The target was an SMI1/KNR4 family protein from Cystobacterineae.

Target sequence: MSMSPLLQEVTRLHFPRPPATSEQIEAFEQRVGWRLDPDLRAFYLHCDGADLFDRIDPPFRFHPLAQIVRARVALRGRDTDDRGPANWWSICAVKDGNCIILEVGAQQDDHYPLRDGYREMFPDPAYCPQISSRFALFFNSALQSNGEWFWLSESET

Starting minibinder sequence: MTKEEILEEYYDELSKEFDDYGVDMEEFLDEAIDEYYDYLNSSGDYSDDEKSEEFVKIIVRRFKRKTGKPFSYSKRVREAIKLLRDALNKQ

Folding the sequences together gives this model.
């Protein structure tokens, strides 16, 4: 999946922030101790975060680099191992206080998978399952979602 | 929404979760609600965030104890449980 057409779409139809510089990406990587994967690097060089569909109350708020924190900080308010895994990072705020988790260290083919950051059950892995194998696939689905939580099953059987 | 309105609106989704395992939905929810009120009335020093999350945890724990299975996290079921919690908190 190429990021380029997705990045063109976010600029055309949504609310991207100005690009991060390479220096900002380097400072981020020093702060967090891991590197952006190729999808994330392309995203952040294009825009340092983006709000999809709405500027005031976006159903997807992809964080600027400065606001990326561990999921346990975002969902539980403390950066300690008893609050959740150290390798789970919040990259996108969604409705109702939930987030999308980037699972650092679980990458396949050089891409981090993403998990559902279900606030009420966090950090139970049975309720925070993998929902995408890489950022580009999640981002494409979010752009096509019209703001819906496309990763959850529908209401009927 | 009231508890009754939520249960009517989400009946198909909620009843499926309980019927597949032979669990009476109303009895189950009444017991979970009683446990939630006991939690809220306890002398524990709980944060607002801990209180807001406890109802979902009670549902999940009780369902696993009764059935041996995880409770559903489908979109409509999560919405129903969140709405029930919010209705209970308004007292």
């Amino acid at each position: 999946m190429s990021m380029s057409p997705l990045l063109q779409e976010v600029t055309r139809l949504h609310f991207p922030r100005p690009p991060a510089t390479s220096e900002q990406i380097e400072a981020f990587e020093q702060r967090v101790g891991w590197r952006l994967d190729p999808d994330l690097r392309a995203f952040y060089l294009h825009c340092d975060g983006a709000d999809l569909f709405d500027r005031i109350d976006p159903p997807f708020r992809f964080h600027p680099l400065a606001q990326i924190v561990r999921a346990r900080v975002a969902l539980r308010g403390r950066d300690t191992d008893d609050r959740g895994p150290a390798n789970w990072w919040s990259i996108c705020a969604v409705k109702d206080g939930n987030c999308i988790i980037l699972e650092v260290g679980a990458q396949q083919d050089d891409h981090y998978p993403l998990r559902d950051g279900y606030r009420e059950m966090f950090p139970d892995p049975a309720y925070c399952p993998q929902i995408s194998s890489r950022f580009a696939l999640f981002f494409n689905s979010a752009l096509q979602s019209n703001g819906e939580w496309f990763w959850l099953s529908e209401s009927e059987t | 929404m009231t508890k009754e309105e939520i249960l009517e609106e989400y009946y198909d989704e909620l009843s499926k979760e309980f019927d597949d395992y032979g669990v009476d939905m109303e009895e189950f929810l009444d017991e979970a609600i009683d446990e939630y009120y006991d939690y809220l009335n306890s002398s524990g020093d709980y944060s607002d965030d801990e209180k807001s999350e406890e109802f979902v945890k009670i549902i999940v724990r009780r369902f696993k104890r009764k059935t041996g299975k995880p409770f559903s996290y489908s979109k409509r079921v999560r919405e129903a449980i969140k709405l029930l919690r919010d209705a209970l908190n308004k007292q």

Every structure and outcome described here came from computational prediction, and none was measured in an experiment.

## Trial 1: Glu53Thr

The mutation Glu53Thr, in the binder's third helix, gave a predicted gain over the starting design and was carried forward. Glu53 had formed salt bridges with the target's Arg76 and Arg119 while lying against its Glu120. Threonine gave up the bridges and kept the contact with Glu120. A short, neutral side chain may have suited this mixed patch of charges because it no longer held a carboxylate near an acidic target residue.

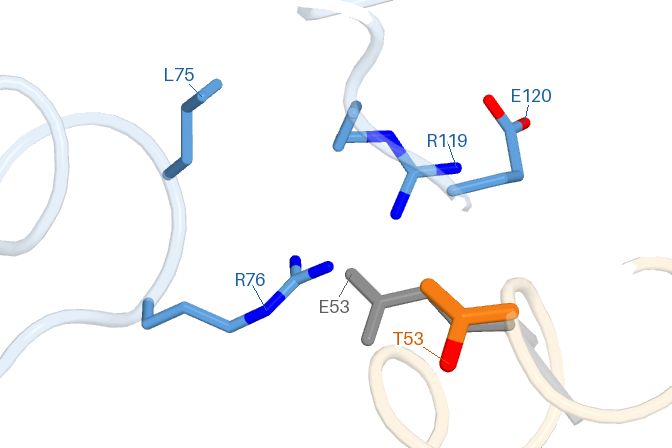
Glu53Thr near target Leu75, Arg76, Arg119 and Glu120, with the old side chain in gray, the new one in orange and the target's residues in blue. Each close-up shows one of several predicted models, with close polar atoms joined by dashes; the discussion ignores those that don't recur across predictions.

## Trial 2: Pro70Leu/Tyr73Phe

Pro70Leu/Tyr73Phe, in the loop between the binder's third and fourth helices, brought a predicted gain, and both mutations were kept. Pro70 had only grazed the target's Tyr127, whereas leucine packed against both Ala126 and Tyr127. Tyr73 had hydrogen-bonded to the target's Asp116 and rested against it, Pro129 and Leu152. Phenylalanine, lacking the hydroxyl, lay against Tyr118 and Tyr127 instead. Elsewhere, the binder's Lys82 lost its salt bridge to target Asp96.

Better nonpolar packing around the target's tyrosines plausibly outweighed the lost polar bonds, although neither mutation could be credited alone.

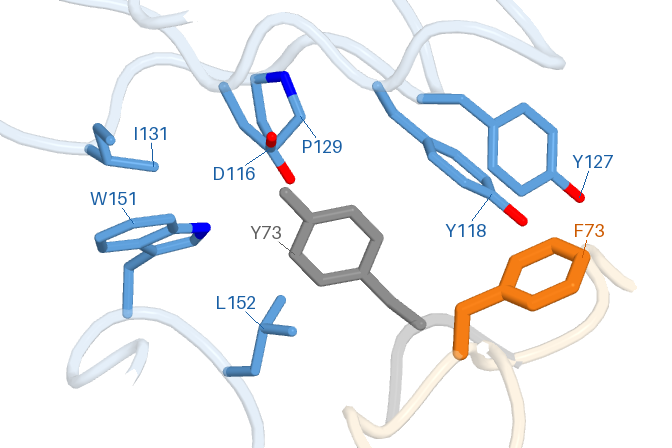
Tyr73Phe with target Asp116, Tyr118, Tyr127, Pro129, Ile131, Trp151 and Leu152.

## Trial 3: Phe71Met

With Phe71Met, in the same binder loop, the prediction was essentially unchanged, and phenylalanine stayed. Both residues hydrogen-bonded to the target's Tyr127 through their backbone, which probably explained why the side chain could be exchanged. A salt bridge also appeared between binder Asp49 and target Arg76, without evident benefit.

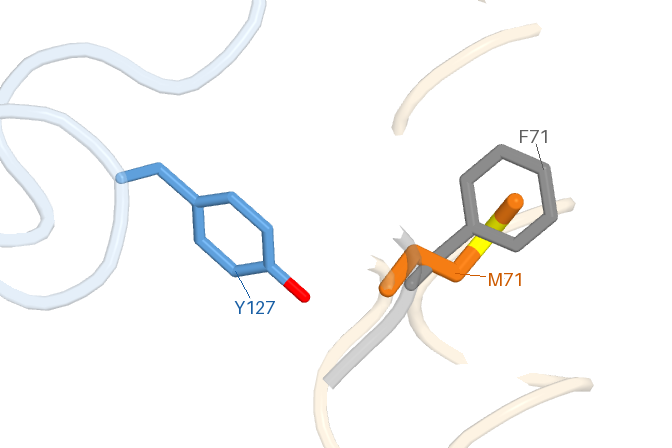
Phe71Met beside target Tyr127.

## Trial 4: Lys57Ile

Lys57Ile, in the third helix, produced a predicted loss against the best design so far and was dropped. Lys57 had sat close to the target's Arg76, a pairing of like charges. Isoleucine removed that pairing but only brushed the target's Glu120 and Met121. The contacts did not account for the loss, though a nonpolar side chain left with little to pack against may have been a poor substitute for a readily hydrated one.

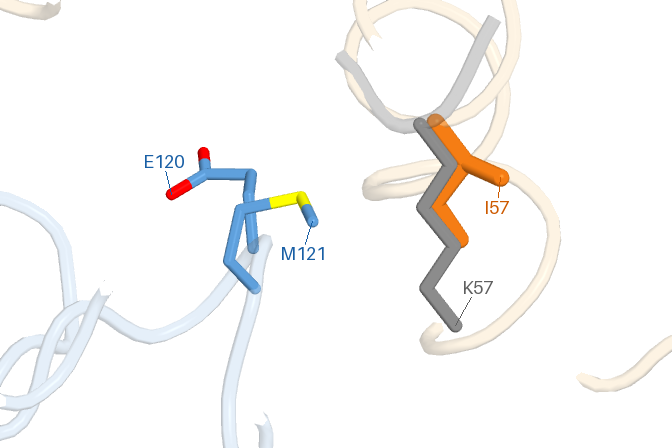
Lys57Ile near target Glu120 and Met121.

## Trial 5: Val60Ala

A predicted gain followed Val60Ala, further along the third helix, and the variant became the best design so far. Alanine packed against the target's Met121 and Tyr127, just as valine had, so no new partner explained the result. Its lone methyl group may have fitted the space more comfortably, and alanine also generally stabilizes a helix better than the β-branched valine.

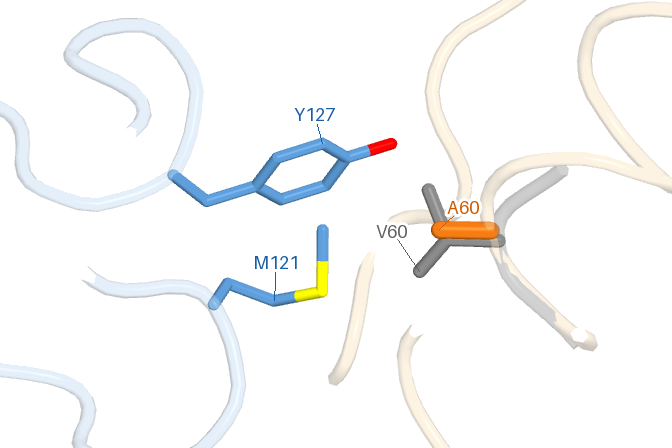
Val60Ala with target Met121 and Tyr127.

## Trial 6: Ser52Trp

Ser52Trp, also in the third helix, led to a predicted loss, so serine was retained. Ser52 had hydrogen-bonded to the target's Arg119. Tryptophan instead lay against Arg119 and Glu120 and hydrogen-bonded to the latter, while the binder's Arg85 ceased to sit near the like charge of Arg119. These changes looked attractive individually, but the large ring may have disturbed an arrangement that a small hydroxyl group had suited.

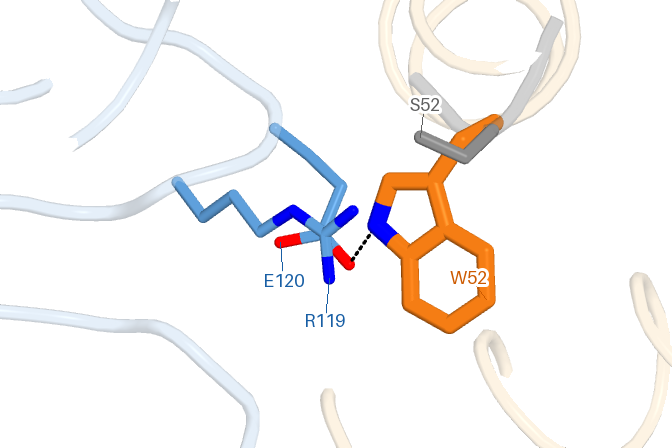
Ser52Trp beside target Arg119 and Glu120.

## Trial 7: Ser74Asn

The loop mutation Ser74Asn made no appreciable difference to the prediction and was not adopted. Serine had made only glancing contact with the target's Ser153, and asparagine reached Ser155 with a hydrogen bond. Such a bond between polar groups may do little more than replace the bonds each already makes with water.

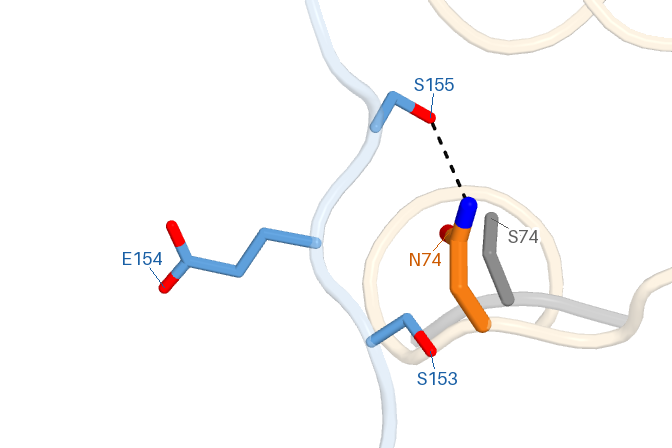
Ser74Asn near target Ser153, Glu154 and Ser155.

## Trial 8: Phe73Leu

Phe73Leu, in the binder's loop, came out as a predicted loss and was discarded. Leucine touched the same target residues as phenylalanine, Tyr118 and Tyr127. The difference presumably lay in the quality of the packing, since a flat aromatic ring can meet tyrosines over a broader surface than a smaller aliphatic group can.

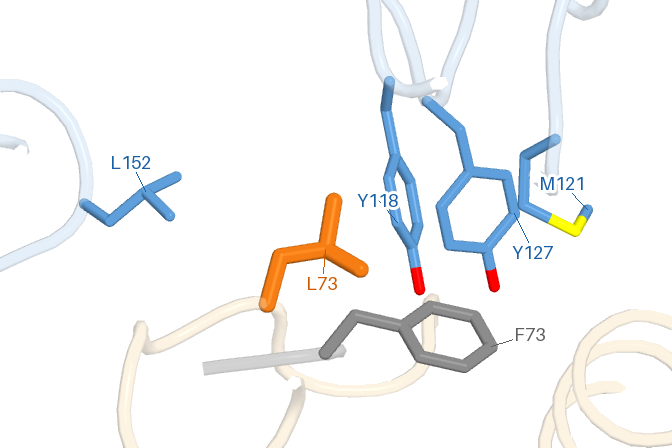
Phe73Leu with target Tyr118, Met121, Tyr127 and Leu152.

## Trial 9: Ser52Glu/Lys82Arg

Together, Ser52Glu/Lys82Arg gave a predicted loss, and neither was kept. In the third helix, glutamate replaced serine's hydrogen bond to the target's Arg119 with a salt bridge. In the fourth, arginine preserved lysine's packing against target Asp96 and added a salt bridge to it. The new charge pairs did not explain the outcome. Glutamate, like tryptophan before it, may have been too large for position 52, but this trial could not separate the two mutations.

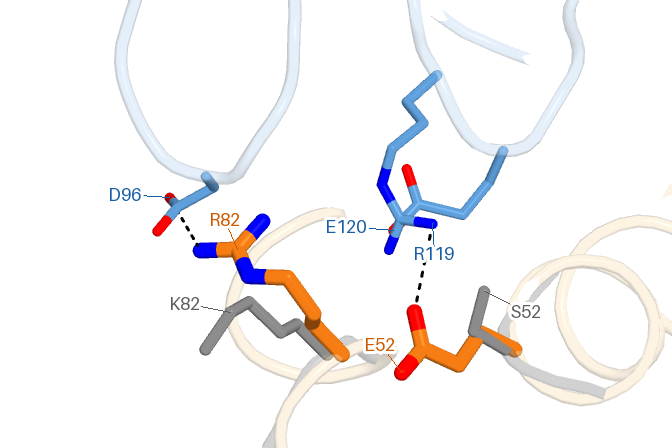
Ser52Glu/Lys82Arg with target Asp96, Arg119 and Glu120.

## Trial 10: Lys16Glu

Lys16Glu, in the binder's first helix, was neutral in the prediction, and lysine remained. Lys16 had no consistent contact with the target in the best design so far. Glutamate came near the target's Glu156, but the like charges carried no evident cost, perhaps because water screened them at the margin of the interface.

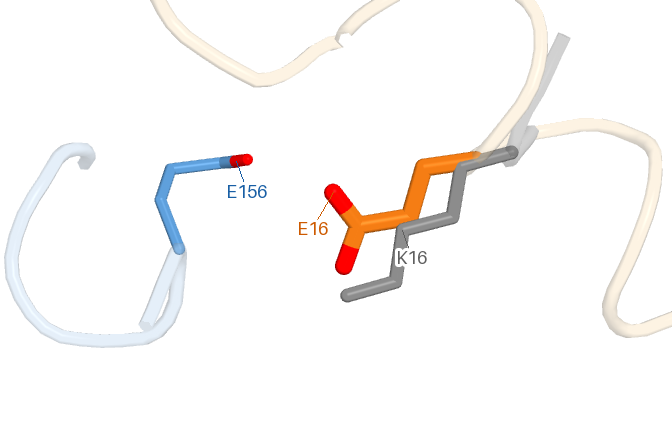
Lys16Glu near target Glu156.

## Trial 11: Lys16Arg

Lys16Arg left the prediction much as it was and was not taken forward. Arginine rested against the target's Ser155, where lysine had found no lasting partner. With either charge tolerated, position 16 appeared to contribute little to recognition.

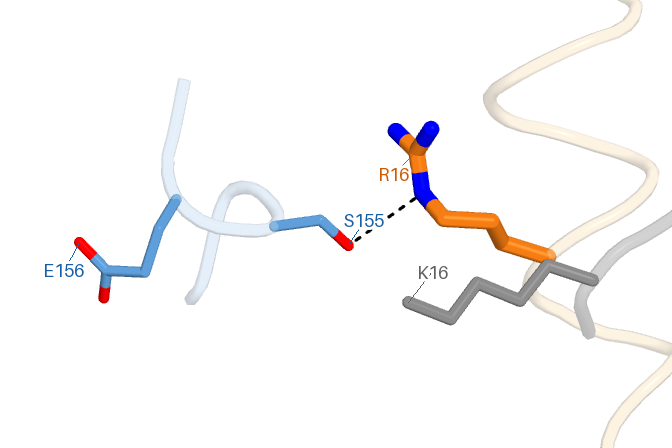
Lys16Arg near target Ser155 and Glu156.

## Trial 12: Lys51Arg/Lys82Arg

Lys51Arg/Lys82Arg yielded neither a predicted gain nor a loss, so both lysines stayed. At position 51, in the third helix, neither side chain engaged the target consistently. Arg82 again packed against the target's Asp96 and formed the salt bridge that lysine lacked, to no apparent advantage. This pointed to Ser52Glu as the likelier cause of the loss in trial 9, although Lys82Arg was never tested alone.

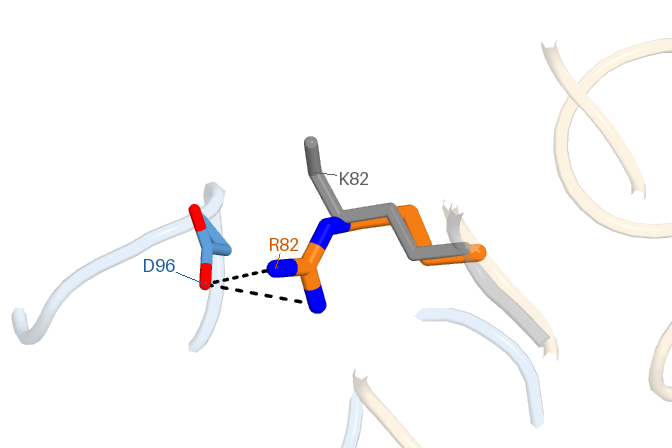
Lys82Arg beside target Asp96.

## Trial 13: Arg78Met

Arg78Met, in the fourth helix, caused a large predicted loss and was rejected. Arg78 had formed a salt bridge with Asp116, on a strand of the target, while packing against Tyr118 and Leu152. The methionine variant could not be placed reliably on the target, so its contacts were unknown. Methionine offers a long nonpolar chain but no guanidinium group, which suggested that this group helped to anchor the binder.

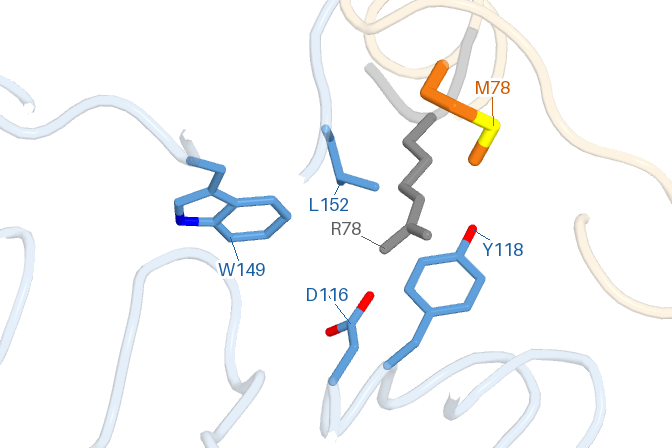
Arg78Met with target Asp116, Tyr118, Trp149 and Leu152.

## Trial 14: Leu70Ile/Phe73Met

The loop pair Leu70Ile/Phe73Met resulted in a predicted loss and was set aside. Isoleucine kept leucine's contact with the target's Tyr127 but lost the one with Ala126. Methionine, like phenylalanine, packed against Tyr118 and Tyr127. Either the altered branching at position 70 or the missing ring at position 73 could have been responsible, and the latter would agree with the result for Phe73Leu.

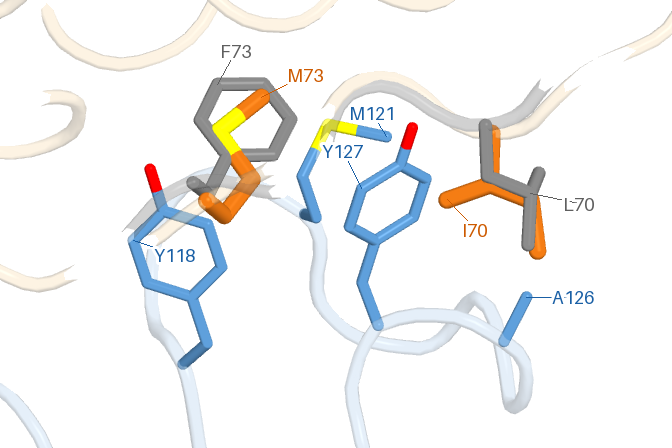
Leu70Ile/Phe73Met with target Tyr118, Met121, Ala126 and Tyr127.

## Trial 15: Arg78Lys

For Arg78Lys, in the fourth helix, the outcome was a large predicted loss, and arginine was retained. No trustworthy bound arrangement emerged to compare with arginine's contacts to the target's Asp116, Tyr118 and Leu152. Positive charge alone was evidently insufficient. Both lysine and methionine lack the reach and flat, hydrogen-bonding end of arginine, which probably let it engage the aspartate while lying against the neighboring side chains.

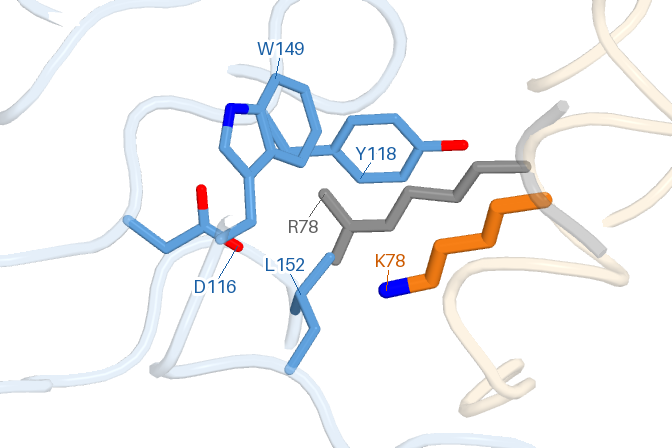
Arg78Lys, with the variant laid onto the earlier design's pose, beside target Asp116, Tyr118, Trp149 and Leu152.

## The final design

The best design overall carried Glu53Thr/Val60Ala/Pro70Leu/Tyr73Phe. It showed a large predicted gain over the starting design, and its interface was modelled with confidence.

Final minibinder sequence: MTKEEILEEYYDELSKEFDDYGVDMEEFLDEAIDEYYDYLNSSGDYSDDEKSTEFVKIIARRFKRKTGKLFSFSKRVREAIKLLRDALNKQ

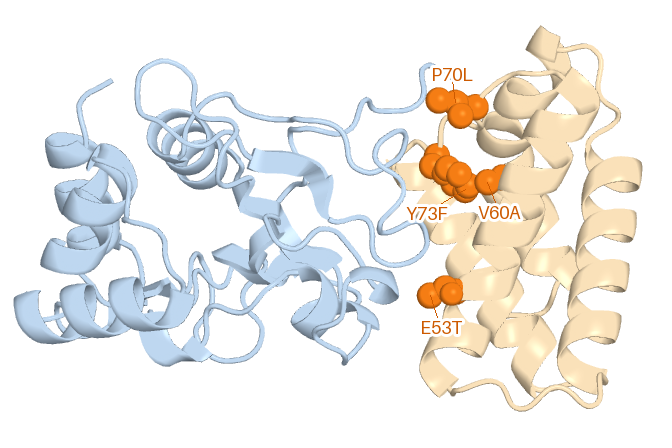
The whole final complex, with the target in pale blue, the binder in pale orange and the side chains that differ from the start as orange spheres.

The predictions favored, above all, arginine at binder position 78, paired with the target's Asp116 and packed against Tyr118 and Leu152. Around the target's Tyr118, Met121, Ala126 and Tyr127, they favored a fitted nonpolar surface: phenylalanine at 73, leucine at 70 (tested only alongside changes at 73) and a small alanine at 60. The backbone of position 71 supplied a hydrogen bond to Tyr127. Facing the target's Arg119 and Glu120, small, neutral, polar side chains fared best, with serine at 52 and threonine at 53.

The binder's Val56 added packing, and its Asp49, Lys75 and Arg85 formed modelled salt bridges, but none of these was varied. Positions 16, 51, 71, 74 and 82 appeared tolerant of the substitutions tried. The predictions argued against replacing Arg78, removing the ring at 73, enlarging Ser52 or putting isoleucine at 57, and they gave no reason to add salt bridges or hydrogen bonds for their own sake.